User: A tryptophan stands out on a strand of this site, amid hydrophobic and charged side chains. The target is a bacterial B3/B4 tRNA-binding domain-containing protein, and the design is an 85-residue minibinder.

Target: MYFSIQKELFDLLPDLTIGVVVAGGLDNTHPSSEIDQLLQQAVEALKKNFIGDKAQDHPRIKPWRNAFAKLGISGSKFPSSVESIARRILKGDPFPKINSLVDLYNSVSLKYLVPMGGHDLDTLRGNIYLRFTEGWEPFTPMGSGERAAVPKGELVYRDDQEVLTRNWVWRQCEKDKTTEQTRNIFIPIDVLGEVGSQWANEIINELSEGIPKFLGGTFFSAILNREKTSIEFSF

Starting binder: SKELVDKFFKLMDKAFESAPEEDREKYEKYKEMIKKGIPLTDDQKELFKKLLYHEIFIEYFQGFGDNLDEEEEEALEAIEEVLEQ

Backbone model:
Amino acid sequence: MYFSIQKELFDLLPDLTIGVVVAGGLDNTHPSSEIDQLLQQAVEALKKNFIGDKAQDHPRIKPWRNAFAKLGISGSKFPSSVESIARRILKGDPFPKINSLVDLYNSVSLKYLVPMGGHDLDTLRGNIYLRFTEGWEPFTPMGSGERAAVPKGELVYRDDQEVLTRNWVWRQCEKDKTTEQTRNIFIPIDVLGEVGSQWANEIINELSEGIPKFLGGTFFSAILNREKTSIEFSF
Amino acid sequence: SKELVDKFFKLMDKAFESAPEEDREKYEKYKEMIKKGIPLTDDQKELFKKLLYHEIFIEYFQGFGDNLDEEEEEALEAIEEVLEQ
Repeated sequence: MYFSIQKELFDLLPDLTIGVVVAGGLDNTHPSSEIDQLLQQAVEALKKNFIGDKAQDHPRIKPWRNAFAKLGISGSKFPSSVESIARRILKGDPFPKINSLVDLYNSVSLKYLVPMGGHDLDTLRGNIYLRFTEGWEPFTPMGSGERAAVPKGELVYRDDQEVLTRNWVWRQCEKDKTTEQTRNIFIPIDVLGEVGSQWANEIINELSEGIPKFLGGTFFSAILNREKTSIEFSF
Repeated sequence: SKELVDKFFKLMDKAFESAPEEDREKYEKYKEMIKKGIPLTDDQKELFKKLLYHEIFIEYFQGFGDNLDEEEEEALEAIEEVLEQ
């Protein structure tokens, strides 16, 4: 299996860095009080230390709105995942636990304010792409929404069959959601700006300690950018 | 509005199909109370809000990293307004 970034994306976002984590042979069936504590600490740190009045104004979140403008994505209609969750946390909404693997990568995502999602590799068909749609790609939103075609020219994560994440980091599909039965996961770590390589490496390092410690299995990582736009992996 | 609240319950009915039986029973109870105009206590409102948010996160997004669309957000706002009254 490989992951490939469409090279034309770097014409618009030359400093884009994508950390790649692939973890296989995991056991996601056990709750962890230590993961619960990591997630609680990340939520409380966000509430205590948040810079600015609105989620969209944070120095780590605001660049996403600017990147979306370059891509023709309405940042107000399709905010980044981290903007939406930061807004809900700051509003005081409940932030429930999902499962150990999701809670672990969410704790790291929240700590760095970097969007990341988990894709169950066993549900995917063929290879993974970050690319602009060609107009044939269907999408079935998480939450059992209706399957519909995605308009041509939208930046998405997709496999050979369908869109996995619409509007880059906005909304994930149903089929590849991370569950307690997930054994093999793909985690893209999307980082904007000149700090991209540093933050991607720091996030990868935290996941490289946490995932094997709590869930076992194997761990593979890579950094993709303008100089390296694809990676092959097995799990 | 009543239409938006009904839309919200249609979404959540499907979400709760996969929920534990105890949670489905609580959901159905509070949903029927709201539909009949029976007021919830402040404690019941808080419990129902926690129950709804937990199921929304599990079914509609993986906690951190996902979004609702505009129609879903409007439906959620409508039920939140009912629960704040």

Reply: That is the target's W170, which faces the loop between binder helices 3 and 4. All structures and binding effects here are predictions, and experiments might show otherwise.

User: What does N67D/L76I do to the binder?

Reply: Loop residue N67 packs against target W170 and hydrogen-bonds to P79, S84, W170 and R171; binder L76, in helix 4, has no steady contact. The predicted effect is negative, with no reliable pose. Aspartate lacks asparagine's side-chain hydrogen-bond donor, which may matter, though the changes are not separated.

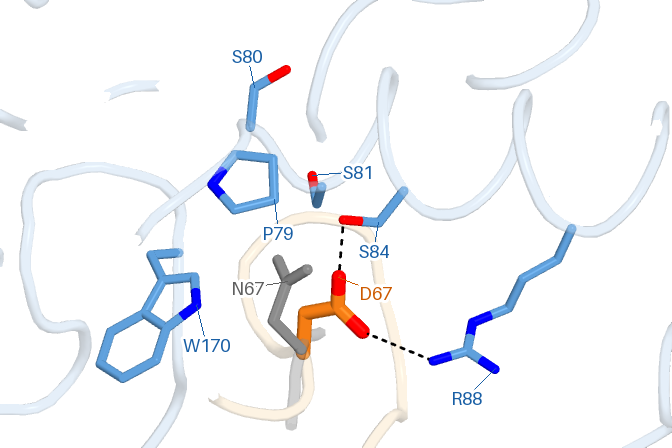
N67D near target P79, S84 and W170, with the old side chain gray, the new one orange and target residues blue. Here and below, any dashes link polar atoms that lie close in one sampled model; the discussion ignores those that don't recur across predictions.

User: And I58V/F61W?

Reply: In helix 3, I58 grazes target I98, and F61 grazes target R88 and M142. The predicted effect is neutral. The tryptophan rests against target R88 and the valine brushes K177, apparently for no net gain, so neither is kept.

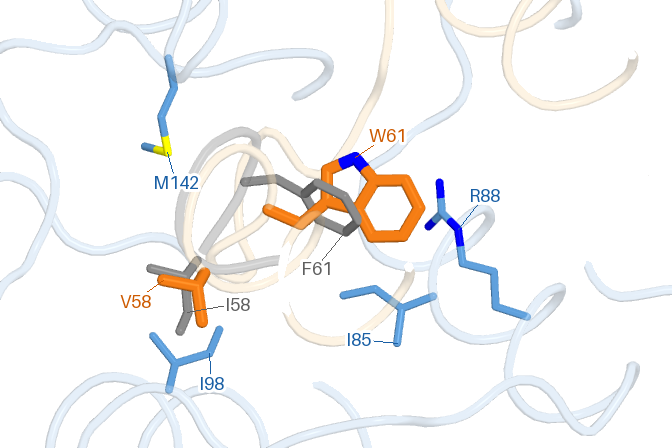
I58V/F61W with target I85, R88, I98 and M142.

User: What about Y53R/E72I?

Reply: Y53, in helix 3, hydrogen-bonds to target D93 and lies against D93 and P94. E72, in helix 4, forms a salt bridge with target R171. Here the predicted effect is negative, and placement becomes uncertain. Losing either interaction could be responsible.

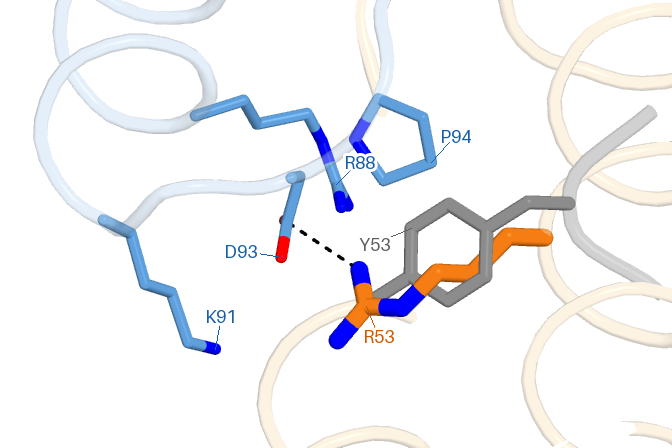
Y53R beside target D93 and P94.

User: How does F57Q/I58W/E70N fare?

Reply: F57, in helix 3, sits against target F95 and P96, while binder I58 and E70 skim target I98 and K77, respectively. The changes have a negative predicted effect and give no dependable pose. Polar glutamine may suit that hydrophobic patch poorly.

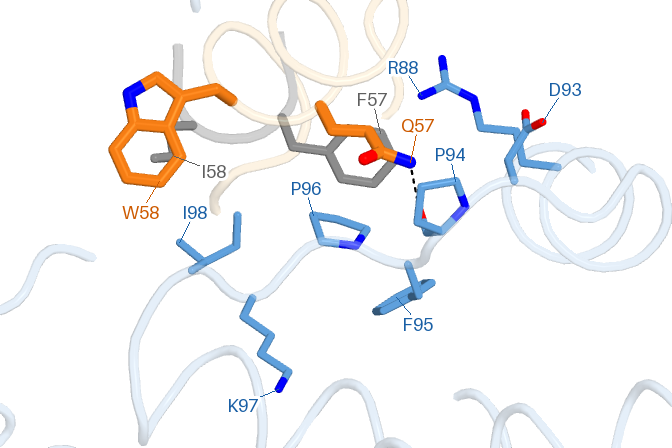
F57Q/I58W near target F95, P96 and I98.

User: What happens with F64L/L68S?

Reply: In the loop, F64 nestles among target V82, I85, N106, S109 and L110, and L68 lightly touches target R88, W170 and R171. The predicted effect is negative, leaving the pose unresolved. Leucine may fill the ring's pocket poorly, or serine may loosen the loop.

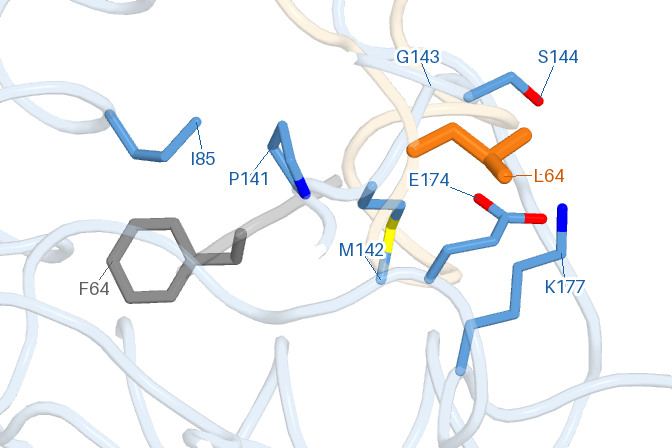
F64L overlaid on the earlier pose, with target I85, M142 and G143.

User: And F64Y/L68R/E80T?

Reply: Besides those loop residues, this replaces helix 4's E80, which pairs with target K91 but lies near the like-charged D93. The prediction is negative, without a trustworthy pose. The added hydroxyl might not fit the pocket, and arginine might repel the target's nearby arginines.

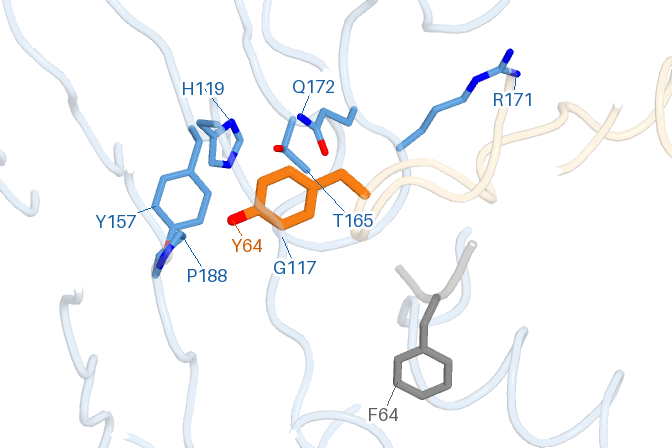
F64Y overlaid on the earlier pose, with target G117, T165 and Q172.

User: What does N67D/L68V give?

Reply: This alters N67's hydrogen-bond network around target W170 and L68's light contacts there. The predicted effect is negative, and the binder has no clear placement. A shared N67D casts suspicion on the lost amide without isolating it.

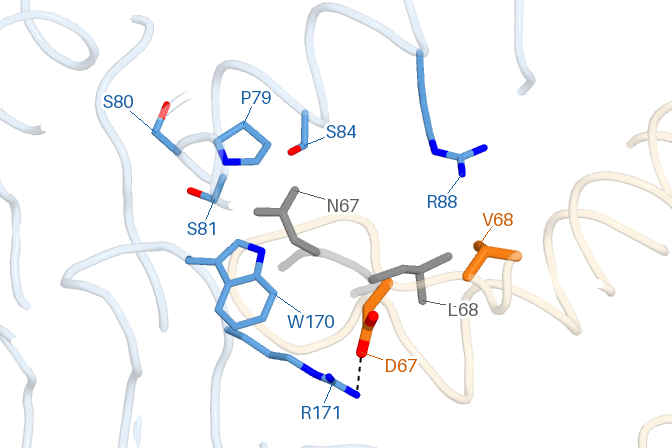
N67D/L68V near target P79, S84, W170 and R171.

User: How about F57L/Y60I/F64Y?

Reply: F57 meets target F95 and P96, Y60 in helix 3 covers target G143, and F64 occupies its pocket. Together the changes have a negative predicted effect. No convincing pose emerges, perhaps because several aromatic contacts are disturbed at once.

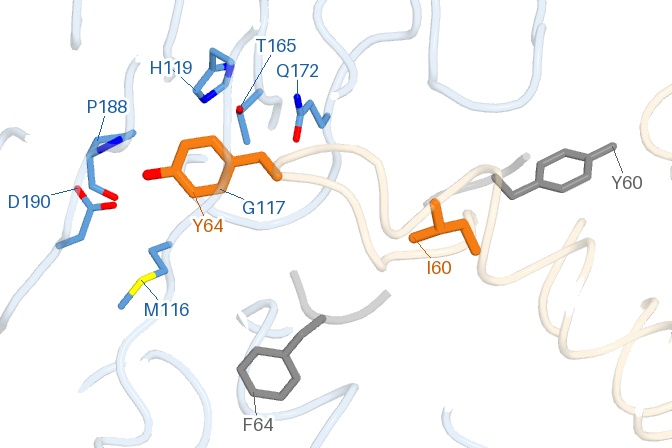
Y60I/F64Y overlaid on the earlier pose, with target M116, G117 and Q172.

User: And D66L/E70P/E72R?

Reply: Loop residue D66 touches target Q172 and hydrogen-bonds to its backbone, E70 grazes target K77, and E72 pairs with target R171. The predicted effect is negative, with the pose in doubt. Arginine could repel R171, and proline could distort helix 4.

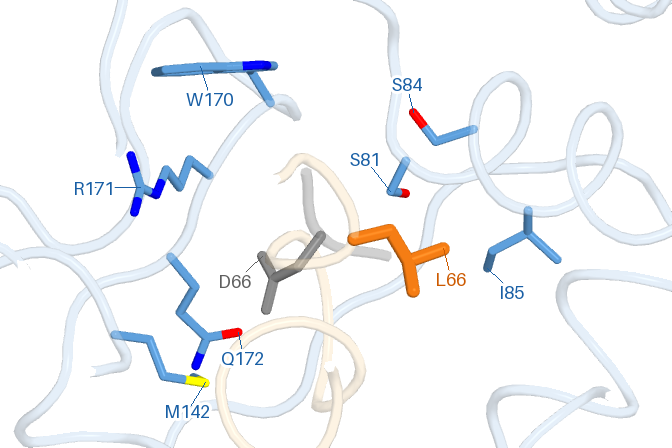
D66L near target W170, R171 and Q172.

User: What comes of K14I/I58V?

Reply: K14, in helix 1, leans on target S144, and I58 skims target I98. This is predicted to be negative, with no reliable placement. I58V is tolerated alongside F61W, so K14I seems the likelier cause. The start remains the best design so far.

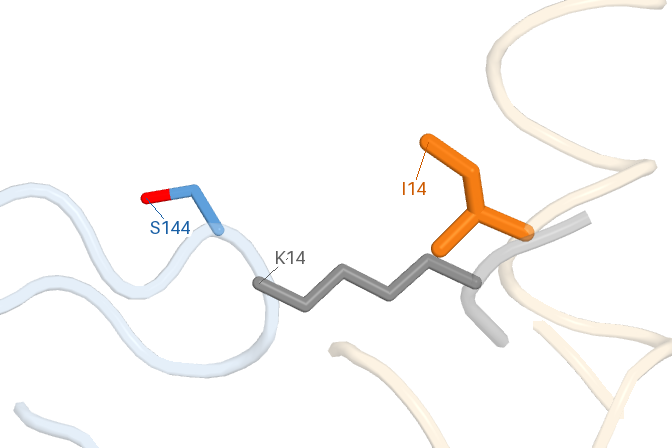
K14I beside target S144.

User: What about S18T/D66G?

Reply: S18, in helix 1, has no steady contact, while D66 bonds to target Q172. The predicted effect is positive, making this the best design so far. T18 stays off the target, and G66 brushes target S81, S84, R88 and W170. Binder Q62 trades target K177 for I98, and F64 gains target V169, though N67 loses its backbone pairing with target W170. Glycine's flexibility may let the loop settle better.

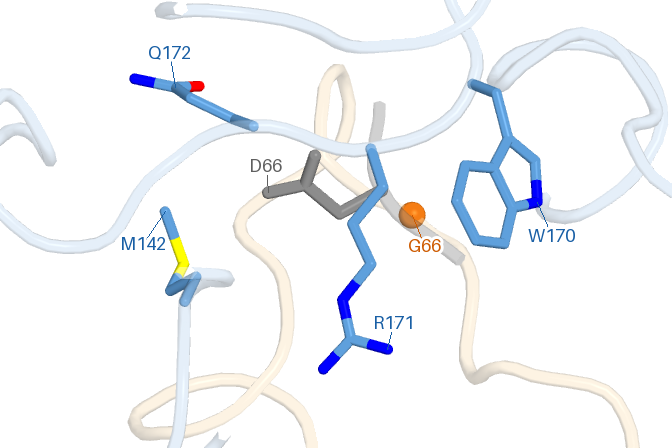
D66G with target M142, W170, R171 and Q172.

User: Building on that, what does H54K do?

Reply: H54, in helix 3, rests on target P96. This single change has a positive predicted effect and is kept. Lysine only grazes P96, but salt bridges appear from binder K49 and E59 to target D93 and K177, respectively. Binder Q62 regains target K177, while Y60 loses a hydrogen bond to target S144. The benefit seems to come indirectly, through neighbours.

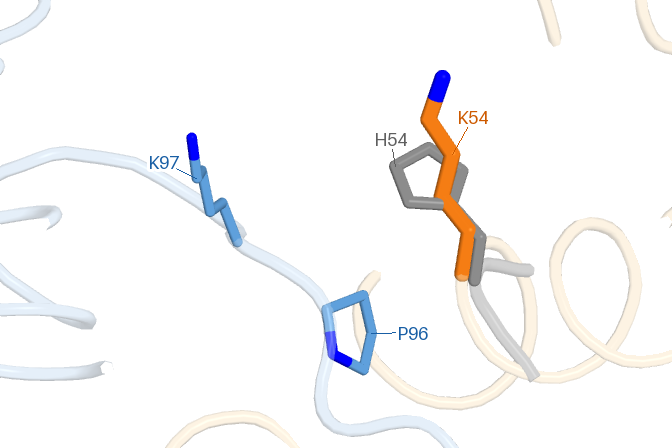
H54K beside target P96 and K97.

User: And L11M/D42E/I79F?

Reply: These positions, in helices 1, 3 and 4, make no steady target contact. The predicted effect is positive, and all are carried forward. The new residues also stay clear, but binder F61 now packs against target I85, and the backbones of binder G65 and N67 bond to target Q172 and R171, respectively. G66 loses a backbone bond to target R88. Repacking within the binder is a possible explanation.

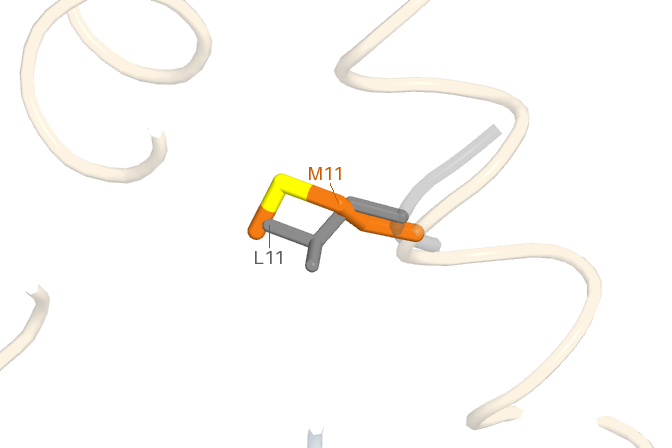
L11M, with no target residue close enough to draw.

User: How does K14A/G63A/F64L fare?

Reply: K14 now hydrogen-bonds to the backbone of target S144, loop residue G63 skims target I85, I98 and N106, and F64 fills its pocket. The predicted effect is negative. A14 loses contact, A63 meets target Y105 and G117, and L64 lies against target S81, M116, G117, T165 and V169. Leaving the pocket probably contributes, though either loop change could cause that.

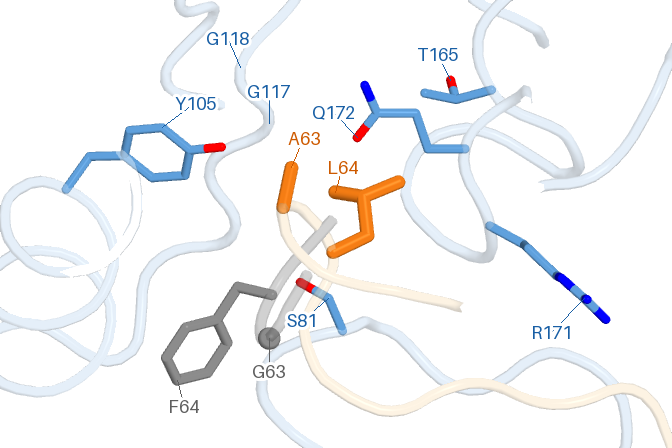
G63A/F64L with target S81, Y105, G117 and T165.

User: What happens with F57L/E73A/E80R?

Reply: F57 now covers target I85, F95, P96 and I98, while helix 4's E73 and E80 pair with target R88 and K91. The predicted effect is strongly negative, and the binder shifts. L57 retains only target P96, A73 loses contact, and R80 faces the like charge of target K91. Binder Y53 also lets go of target D93. Reduced packing and lost charge pairing likely add up.

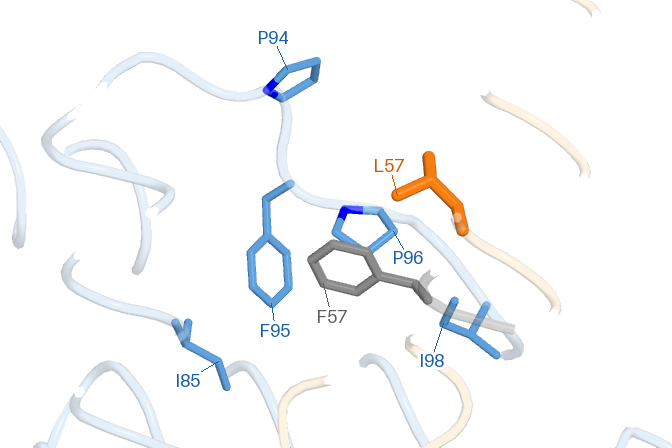
F57L near target I85, F95, P96 and I98.

User: And E59V/F61I?

Reply: In helix 3, E59 bonds backbone to backbone with target G143 and pairs with target K177, but sits near the acidic target E174. F61 lies against target I85 and R88. The predicted effect is positive, so this becomes the best design so far. V59 keeps the backbone bond, and I61 only brushes target I85, R88 and M142. Relief of charge repulsion may outweigh the lost salt bridge, but neither change is tested alone.

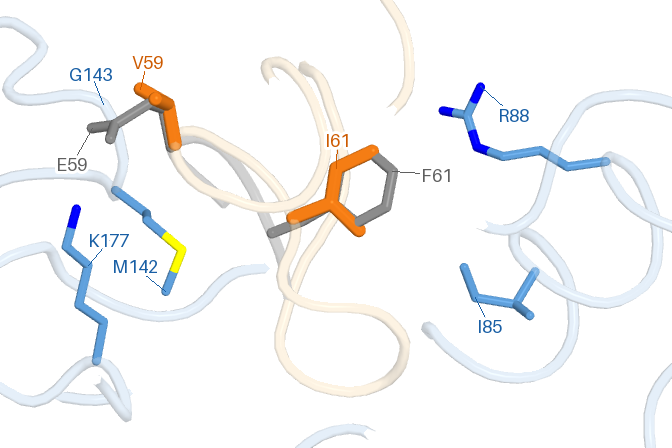
E59V/F61I with target I85, R88, G143 and K177.

User: What about E17K/I34V/D43E?

Reply: These residues, in helices 1, 2 and 3, lack steady target contacts. The predicted effect is neutral, and they are not kept. Binder K14 gains a bond to the backbone of target G143, but the replacements remain off the interface, which may be why little changes.

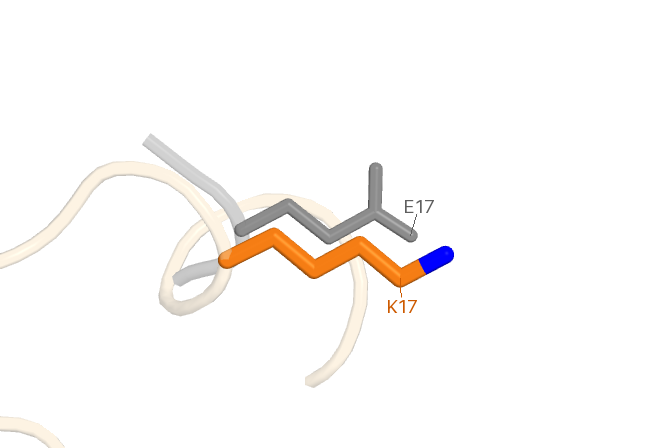
E17K, with no target residue within drawing range.

User: What does F64E/N67D do?

Reply: F64 fills its pocket, with backbone bonds to target S81 and N106, and N67 holds the network around target W170. The predicted effect is large and negative. In a shifted pose, E64 lies against target Y157 and V169, near the like-charged D190. D67 keeps a bond to target S84 and pairs with target R87 and R88, but loses P79. Binder K49 and Y53 lose their bonds to target D93. Charge probably suits neither the largely hydrophobic pocket nor the backbone carbonyls that asparagine can reach.

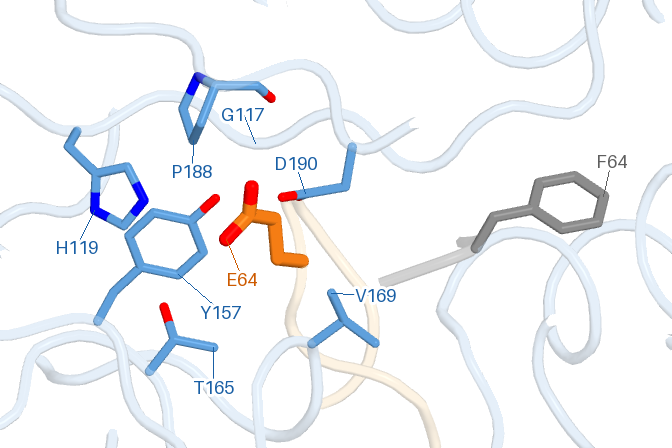
F64E, with the earlier binder overlaid on this design's pose, near target Y157, V169 and D190.

User: Which design is best overall?

Reply: It carries L11M/S18T/D42E/H54K/E59V/F61I/D66G/I79F. Against the start, the predicted effect is strongly positive, and the interface is modelled with confidence.

Final binder: SKELVDKFFKMMDKAFETAPEEDREKYEKYKEMIKKGIPLTEDQKELFKKLLYKEIFIVYIQGFGGNLDEEEEEALEAFEEVLEQ

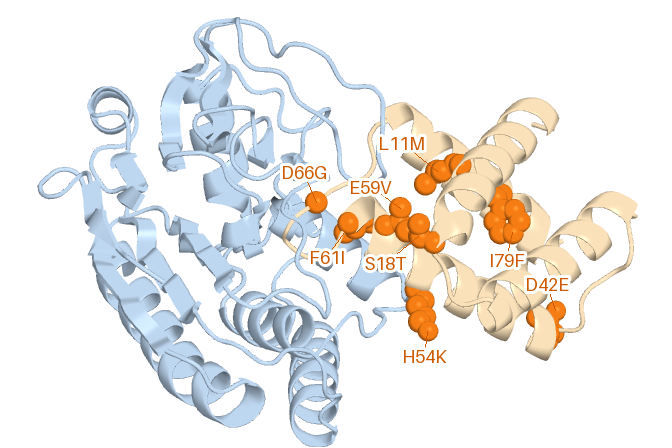
The whole final complex, with the target pale blue, the binder pale orange and side chains that differ from the start as orange spheres.

User: So what does this target want from a binder?

Reply: The predictions favor a binder loop with phenylalanine at 64, in the pocket of target V82, I85 and L110, and asparagine at 67, bonding around target W170. Glycine at 66 appears to suit that loop.

On helix 3, they favor aromatic Y53 and F57 along the target stretch from D93 to I98, lysine at 49 for target D93, and lysine over histidine at 54. Position 59 meets target G143 through its backbone, and uncharged valine works there alongside isoleucine at 61. On helix 4, acidic E72, E73 and E80 complement target R171, R88 and K91.

They disfavor designs that replace binder F57 or F64, put aspartate at 67, or remove or reverse those helix 4 charges, although each warning rests on combined changes.